User: The target is the Enterocin A immunity protein from Clostridium.

Target sequence: MEKKIINVDEDTIHKIISELKEIQDLTPDDAIKFRINNLLSIIEKLSSKNESDSIEEIIYKKMKESVSRNPELNVKLYMLYRSLSDGRISEEKAKEMYETYVQMYPYDTLIY

Starting antibody Fv, numbered sequentially along each chain: VH: QVQLQESGPGLVKPSETLSLTCTVSGFSLDNADLHWVRQAPGKGLEWLGVIVPNKFTEYNTPFTSRLTISVDTSKNQFSLKLSSVTAADTAVYYCARKGFRNKYHWGQGTLVTVSS VL: EIVLTQSPDFQSVTPKEKVTITCRASQSVGKALHWYQQKPDQSPKLLIKHASKLVSGIPSRFSGSGSGTDFTLTINSLEAEDAATYYCQQTLTDSYTFGQGTKLEIK

Predicted complex (target, then binder):
Amino acid sequence: MEKKIINVDEDTIHKIISELKEIQDLTPDDAIKFRINNLLSIIEKLSSKNESDSIEEIIYKKMKESVSRNPELNVKLYMLYRSLSDGRISEEKAKEMYETYVQMYPYDTLIY
Amino acid sequence: QVQLQESGPGLVKPSETLSLTCTVSGFSLDNADLHWVRQAPGKGLEWLGVIVPNKFTEYNTPFTSRLTISVDTSKNQFSLKLSSVTAADTAVYYCARKGFRNKYHWGQGTLVTVSS
Amino acid sequence: EIVLTQSPDFQSVTPKEKVTITCRASQSVGKALHWYQQKPDQSPKLLIKHASKLVSGIPSRFSGSGSGTDFTLTINSLEAEDAATYYCQQTLTDSYTFGQGTKLEIK
């Protein structure tokens, strides 16, 4: 699984937000306003996540994904996440351990 | 708007079991540390333990024989039971949820007095 | 068992002054050391994580330094709202430990 990263200038994000808000003010249609609110929520989450590709977030997202589908990986990732969050290990060490755990507990091994 | 609210009896007799419930609104209990911390009057903070639903529970060493932390995810609640209480267990009890990026949400605290 | 000893236990301080609070661990905790503020009748509030990282939303007059056994919380230019008790906490072990607290009062 490979995640594509798109780098977007902060000024471009602010311009998109400004344009969406302007459209929202121009329309009387509540359905359109609702859809614009959803887009604004998505964009606000993206802009607050300029740091969101950190190893802490990568571990957290994989941990949530693995809850039902890969319980052994889930436990290892949660313990790793706690160690990182508690300051017990560095981000670099956490990245090494993350890569090790995902190799040791691949999703398809549960089938044999 | 995440809120935690402690509830339970404010007075407990010595040798009995102190029982508290923390009700969480605004966030799910899964994939978060759920803590209990207490503070005796005029004293400092004392960490009691943590539960992560369906994963593990950990208790502060002096309490391992007396303390049980449990969770009911269907009610979005987690609970504390401390057996064989004495006056030394009189304290304000806080529940807390630690989420992503060390975001803590604390309850307001509830005073529990252990007295005859 | 890791013991955290704070100094001083109490300090009366004039507004706009610089305040320094120390925390000493009985054994190394690396950077697994955090600072909390607790105002009267309120729950604790995280100020500094991992010894020196300022938590989002905390005023920049707060800073932390140190690693291993010796840690410092600094408040540059104290404000009246900073009157509180301050705690260090270690999370190197699963039996988390708090320091005894440092109470700051405004003169």

Advisor: All structures and binding outcomes here are predictions, with no experimental measurements behind them.

User: Heavy-chain Lys98 hydrogen-bonds to target Ser85 and forms a salt bridge with Asp86. Is the Lys98→Leu mutant a poorer binder than the starting design?

Advisor: Yes, it is predicted to be poorer. Leucine makes no lasting target contact, and heavy-chain Asn102 loses its bond to the target's Ser85 backbone. The site probably needs lysine's charged tip.

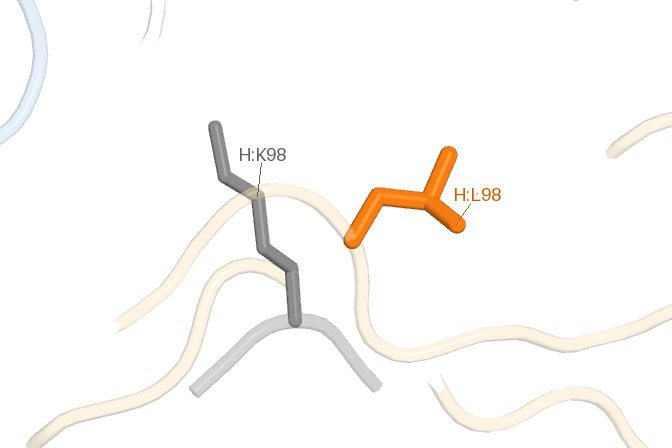
Heavy-chain Lys98→Leu, with the old side chain gray and the new one orange; target residues, otherwise blue, are too distant to appear. These views use one predicted model apiece and draw its polar contacts as dashes; the text goes by what most predictions agree on, which may be fewer bonds.

User: Heavy-chain Gly99 grazes target Tyr81, while light-chain Tyr96 hydrogen-bonds to target Arg82 and Asp86. Does combining Gly99→Pro and Tyr96→Leu improve binding?

Advisor: No, predicted binding declines sharply. No reliable pose emerges, so contacts cannot explain the loss, and neither replacement can be singled out.

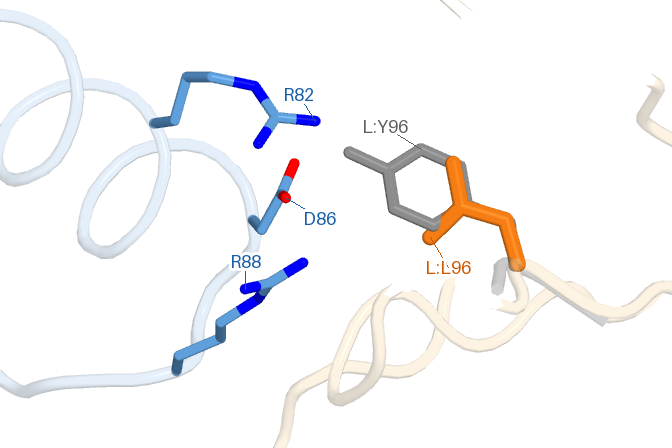
Light-chain Tyr96→Leu, overlaid on the earlier pose beside target Arg82, Asp86 and Arg88.

User: Heavy-chain Asn31 rests against target Met63, and light-chain Ala32 against target Gly87. Classify binding after Asn31→Tyr plus Ala32→His as increased, decreased or unchanged.

Advisor: Greatly decreased, in the prediction. Either larger side chain might crowd the interface, but there is no trustworthy pose to show it.

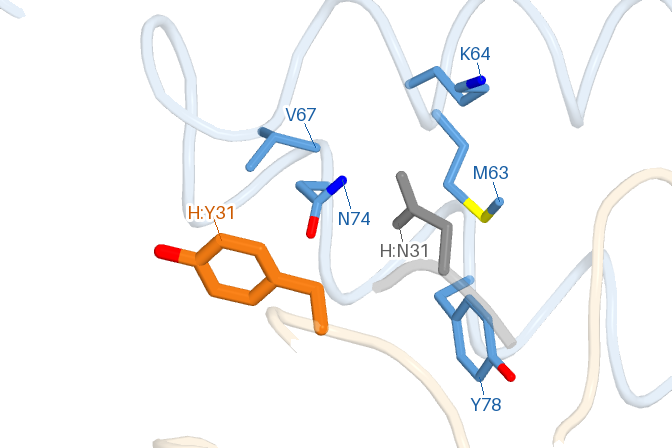
Heavy-chain Asn31→Tyr, overlaid on the earlier pose near target Met63, Asn74 and Tyr78.

User: Returning to heavy-chain Lys98 and its target partners Ser85 and Asp86, is Lys98→Glu a poorer binder?

Advisor: Yes, it is modelled as poorer. Glutamate still bonds to Ser85 but puts a negative charge beside Asp86. Both leucine and glutamate lose the salt bridge, suggesting that the positive charge matters.

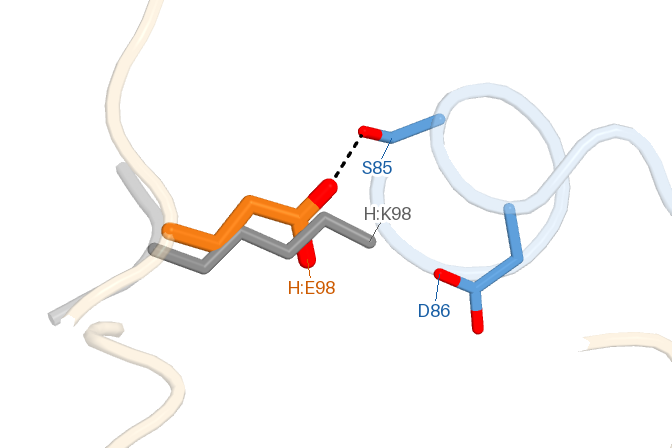
Heavy-chain Lys98→Glu with target Ser85 and Asp86.

User: Heavy-chain Val52 lies against target Tyr78. Does Val52→Ile improve binding?

Advisor: No, predicted binding is on a par. Isoleucine keeps that contact and also reaches target Arg82, apparently to little effect. The starting design remains the current lead.

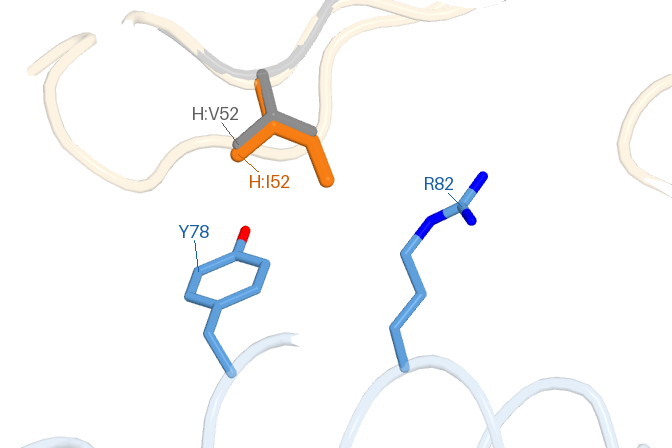
Heavy-chain Val52→Ile with target Tyr78 and Arg82.

User: Light-chain Asp94 forms salt bridges with target Arg82 and Arg88. How would you classify binding after Asp94→Glu?

Advisor: Increased, by prediction, so this mutant becomes the current lead. Glutamate keeps both bridges and also lies against Arg88, although light-chain Thr93 loses its backbone bond to that arginine. The extra reach may suit this pose.

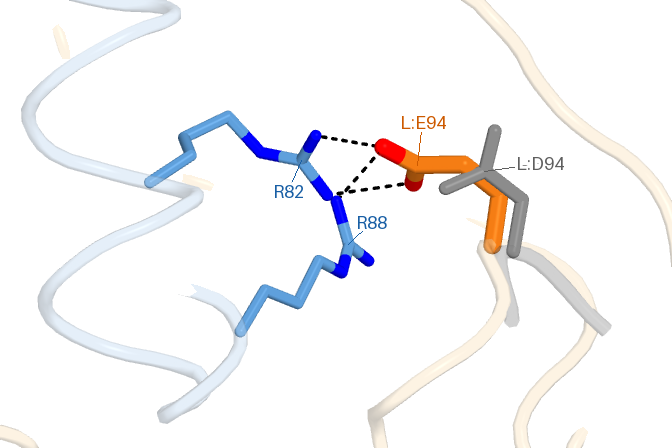
Light-chain Asp94→Glu with target Arg82 and Arg88.

User: Heavy-chain Lys55 hydrogen-bonds to target Asn74 and touches Val75 and Tyr78. Is Lys55→Ile a poorer binder than the current lead?

Advisor: No, it is predicted to bind better and is carried forward. Isoleucine keeps only the Tyr78 contact, and the pose shifts: heavy-chain Asp30 meets target Lys64 and Val67, while heavy-chain Asn31 bonds to target Asn74. The gain may come from this rearrangement or from having a nonpolar group beside the aromatic ring.

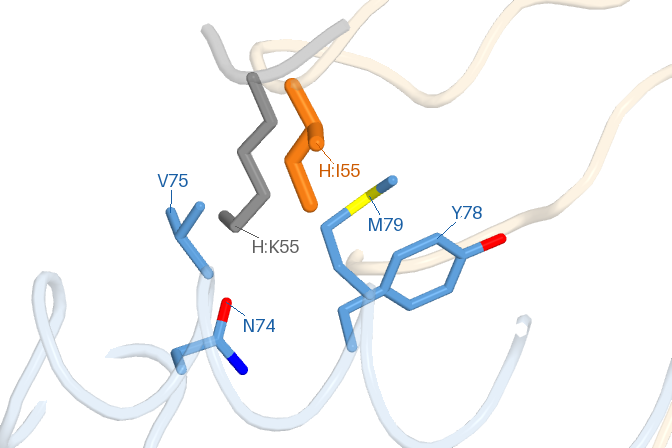
Heavy-chain Lys55→Ile with target Asn74, Val75, Tyr78 and Met79.

User: Heavy-chain Asp30 has a backbone hydrogen bond with target Lys64 and touches Val67, while light-chain Ala32 sits against target Gly87. Does Asp30→Leu with Ala32→Tyr improve binding?

Advisor: No, computed binding falls steeply. Tyrosine may be too bulky beside Gly87, but without a dependable pose the cause stays open.

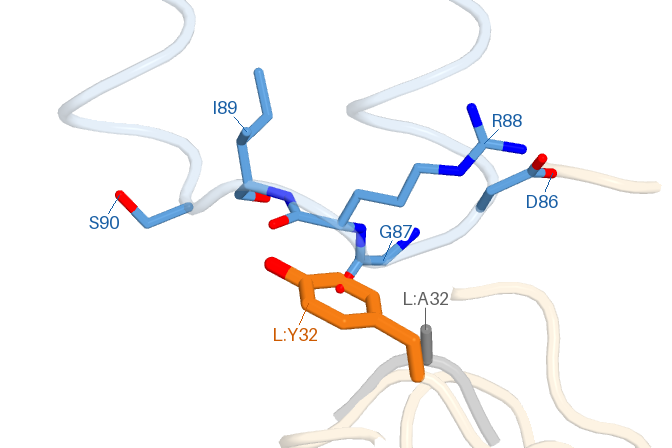
Light-chain Ala32→Tyr, overlaid on the earlier pose near target Asp86, Gly87 and Arg88.

User: Light-chain Lys53 has no persistent target contact. Is binding increased, decreased or unchanged by Lys53→Met?

Advisor: Essentially unchanged in the prediction, so lysine stays. Methionine finds no stable partner either, which probably explains the indifference.

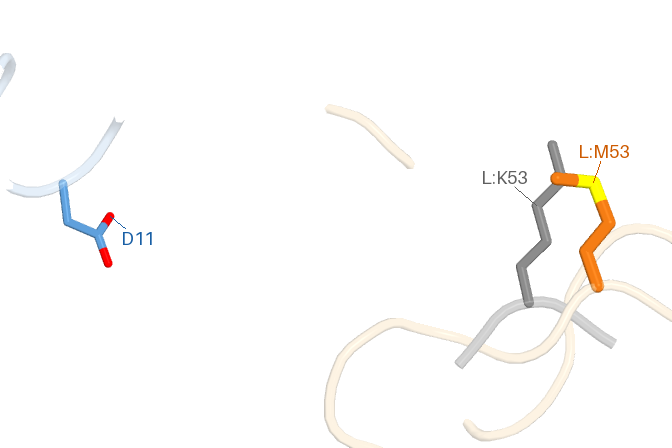
Light-chain Lys53→Met with target Asp11.

User: Light-chain Tyr96 hydrogen-bonds to target Arg82 and Asp86 and leans on the latter. Is Tyr96→His a poorer binder?

Advisor: Yes, it is predicted to be far poorer. Histidine bonds to target Arg88 instead, and is probably too short to bridge the original pair as tyrosine's hydroxyl does.

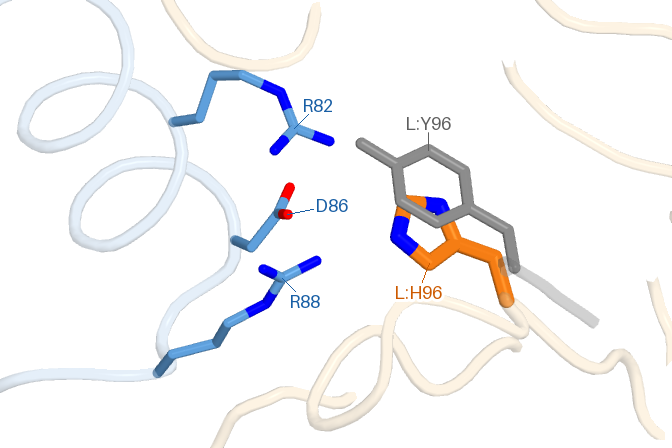
Light-chain Tyr96→His with target Arg82, Asp86 and Arg88.

User: Heavy-chain Asn31 now touches target Met63 and Tyr78 and bonds to Asn74. Does Asn31→Tyr alone improve on the current lead?

Advisor: No, modelled binding declines. Tyrosine keeps those partners and adds target Val67, but the pose moves. Heavy-chain Asp30 loses its contacts, and heavy-chain Asp33 approaches the similarly charged target Asp86. Accommodating the ring seems to cost more than it returns.

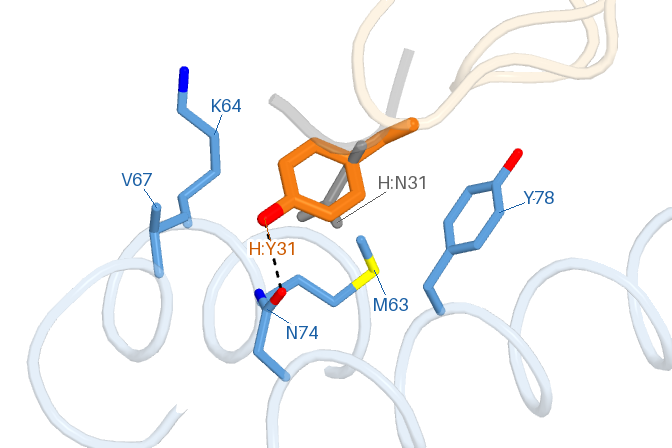
Heavy-chain Asn31→Tyr with target Met63, Val67, Asn74 and Tyr78.

User: Light-chain Ala32 rests on target Gly87. Classify the effect of Ala32→Val.

Advisor: Predicted binding is greatly decreased. Valine touches target Asp86 as well as Gly87, but heavy-chain Asp33 loses its salt bridge with target Arg82. Glycine allows a very close approach, so even modest added bulk may disturb contacts elsewhere.

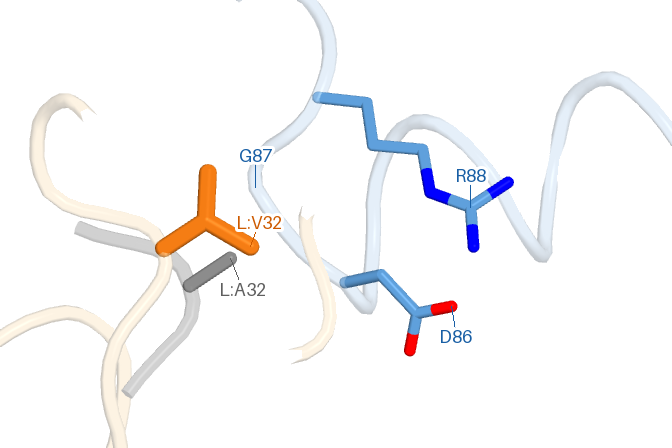
Light-chain Ala32→Val with target Asp86, Gly87 and Arg88.

User: Light-chain Leu92 hydrogen-bonds through its backbone to target Arg88. Is Leu92→Ile a poorer binder?

Advisor: No, it is expected to be equivalent, and leucine stays. Isoleucine adds some contact with Arg88 and preserves the bond, which presumably depends little on the side chain.

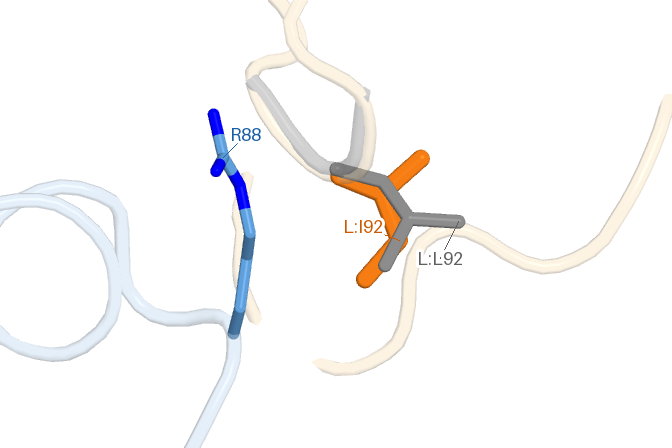
Light-chain Leu92→Ile with target Arg88.

User: Light-chain His50 lies against target Ser85 and Gly87 and bonds to their backbones. Does His50→Asn improve binding?

Advisor: No, predicted binding declines. Asparagine only skims target Leu84 through Gly87, and a new salt bridge from light-chain Lys49 to target Glu56 does not compensate. Histidine's larger ring probably fills this spot better.

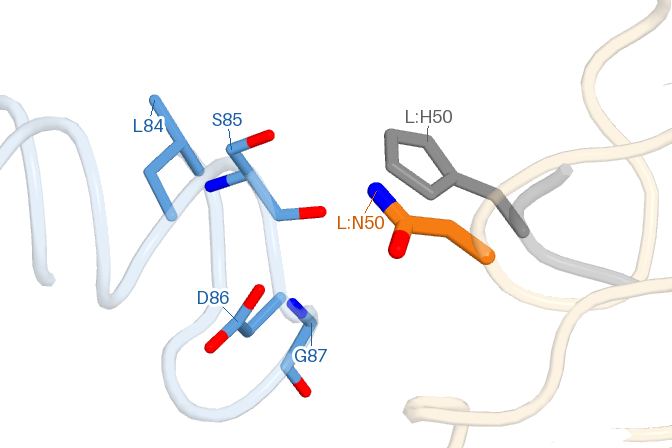
Light-chain His50→Asn with target Leu84 through Gly87.

User: Heavy-chain Asn31 contacts target Met63, Asn74 and Tyr78, and light-chain Tyr96 bonds to target Arg82 and Asp86. How would you classify Asn31→Tyr together with Tyr96→Phe?

Advisor: Computed binding is greatly decreased. In a shifted pose, Tyr31 retains Asn74 and Tyr78 as partners, while Phe96 merely brushes target Asp86 and Arg88. Asn31→Tyr alone costs less, so the missing hydroxyl at position 96 likely adds to the damage.

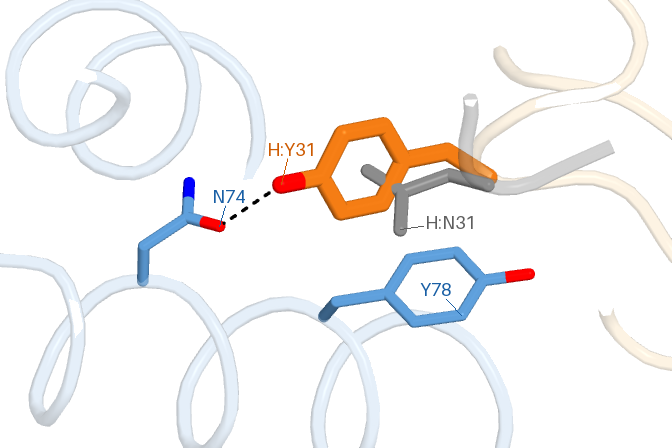
Heavy-chain Asn31→Tyr with target Asn74 and Tyr78.

User: Back at light-chain Leu92, with its backbone bond to target Arg88, is Leu92→Tyr a poorer binder?

Advisor: No, it is predicted to be equivalent, so the current lead stands. The bond survives again, consistent with a position that works through its backbone.

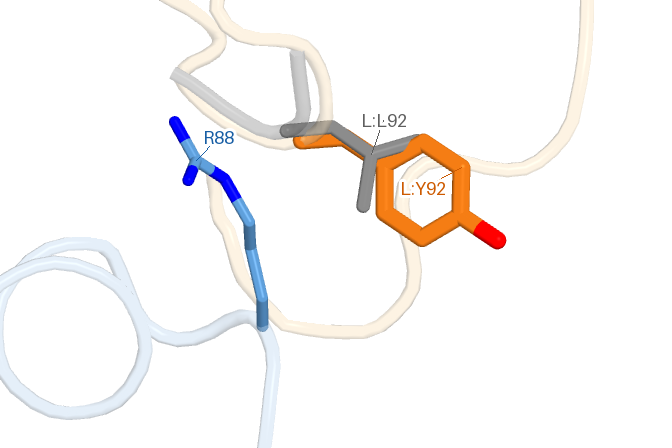
Light-chain Leu92→Tyr with target Arg88.

User: Heavy-chain Asp33 hydrogen-bonds to target Tyr78 and forms a salt bridge with Arg82, while light-chain Ser95 has no regular target partner. Does Asp33→Glu plus Ser95→Gln improve binding?

Advisor: Yes, predicted binding improves, and both replacements join the current lead. Glu33 keeps both interactions despite lying near the negative target Asp86, and heavy-chain Lys98 regains its bond to target Ser85. Gln95 makes no lasting contact. Glutamate's reach may help, but neither replacement can take the credit alone.

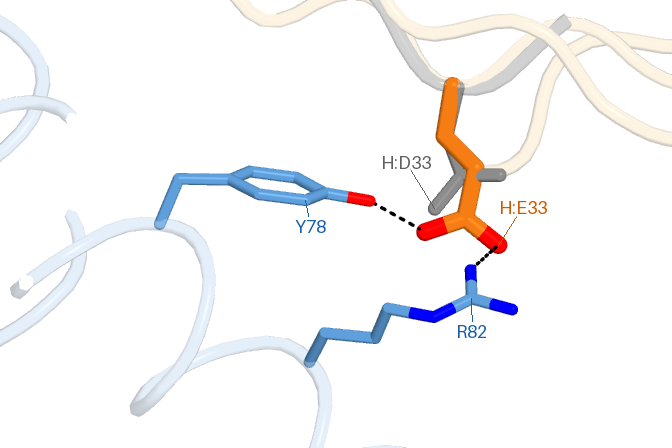
Heavy-chain Asp33→Glu with target Tyr78 and Arg82.

User: Light-chain Glu94 pairs with target Arg82 and Arg88. Classify the effect of the reversal, Glu94→Asp.

Advisor: About unchanged in the prediction, so glutamate stays. Aspartate makes both salt bridges too, suggesting that the earlier advantage of length depends on the surrounding residues and pose.

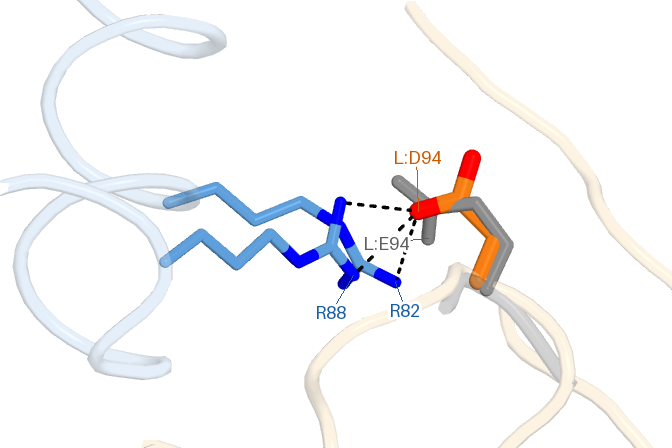
Light-chain Glu94→Asp with target Arg82 and Arg88.

User: Which design is best overall?

Advisor: The one carrying heavy-chain Asp33→Glu and Lys55→Ile with light-chain Asp94→Glu and Ser95→Gln. It is predicted to bind far better than the start, with a confidently modelled interface.

Its sequence: VH: QVQLQESGPGLVKPSETLSLTCTVSGFSLDNAELHWVRQAPGKGLEWLGVIVPNIFTEYNTPFTSRLTISVDTSKNQFSLKLSSVTAADTAVYYCARKGFRNKYHWGQGTLVTVSS VL: EIVLTQSPDFQSVTPKEKVTITCRASQSVGKALHWYQQKPDQSPKLLIKHASKLVSGIPSRFSGSGSGTDFTLTINSLEAEDAATYYCQQTLTEQYTFGQGTKLEIK

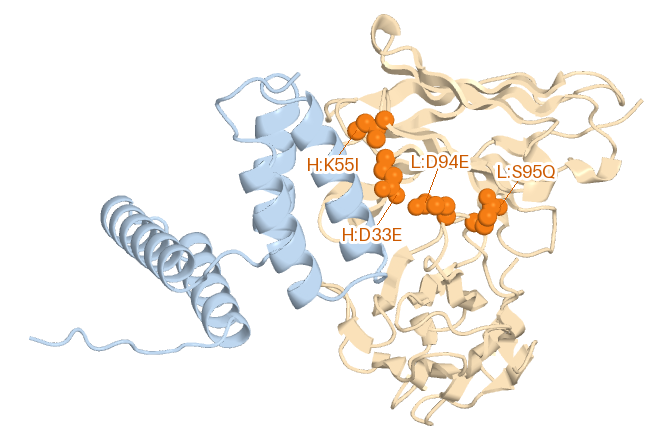
The whole final complex, with the target pale blue, the binder pale orange and side chains that differ from the start as orange spheres.

User: What does this target want from a binder?

Advisor: The predictions favor complementary charges and hydrogen bonds around target Arg82, Ser85, Asp86 and Arg88. That means acids at heavy-chain 33 and light-chain 94, lysine at heavy-chain 98, and tyrosine with its hydroxyl at light-chain 96. Beside target Gly87, they favor a small alanine at light-chain 32 and histidine at light-chain 50.

Nonpolar side chains at heavy-chain 52 and 55 suit target Tyr78, and asparagine fares better than tyrosine at heavy-chain 31. Heavy-chain Phe56 covers target Met79 and Arg82, heavy-chain Phe100 lies against target Tyr60 and Tyr81, and heavy-chain Arg101 pairs with target Glu57, though no mutant tests these three. Light-chain 53 and 92 tolerate the replacements tried.

The predictions argue against adding bulk at light-chain 32 or heavy-chain 31, removing the positive charge at heavy-chain 98, or shortening the hydrogen-bonding side chains at light-chain 50 and 96.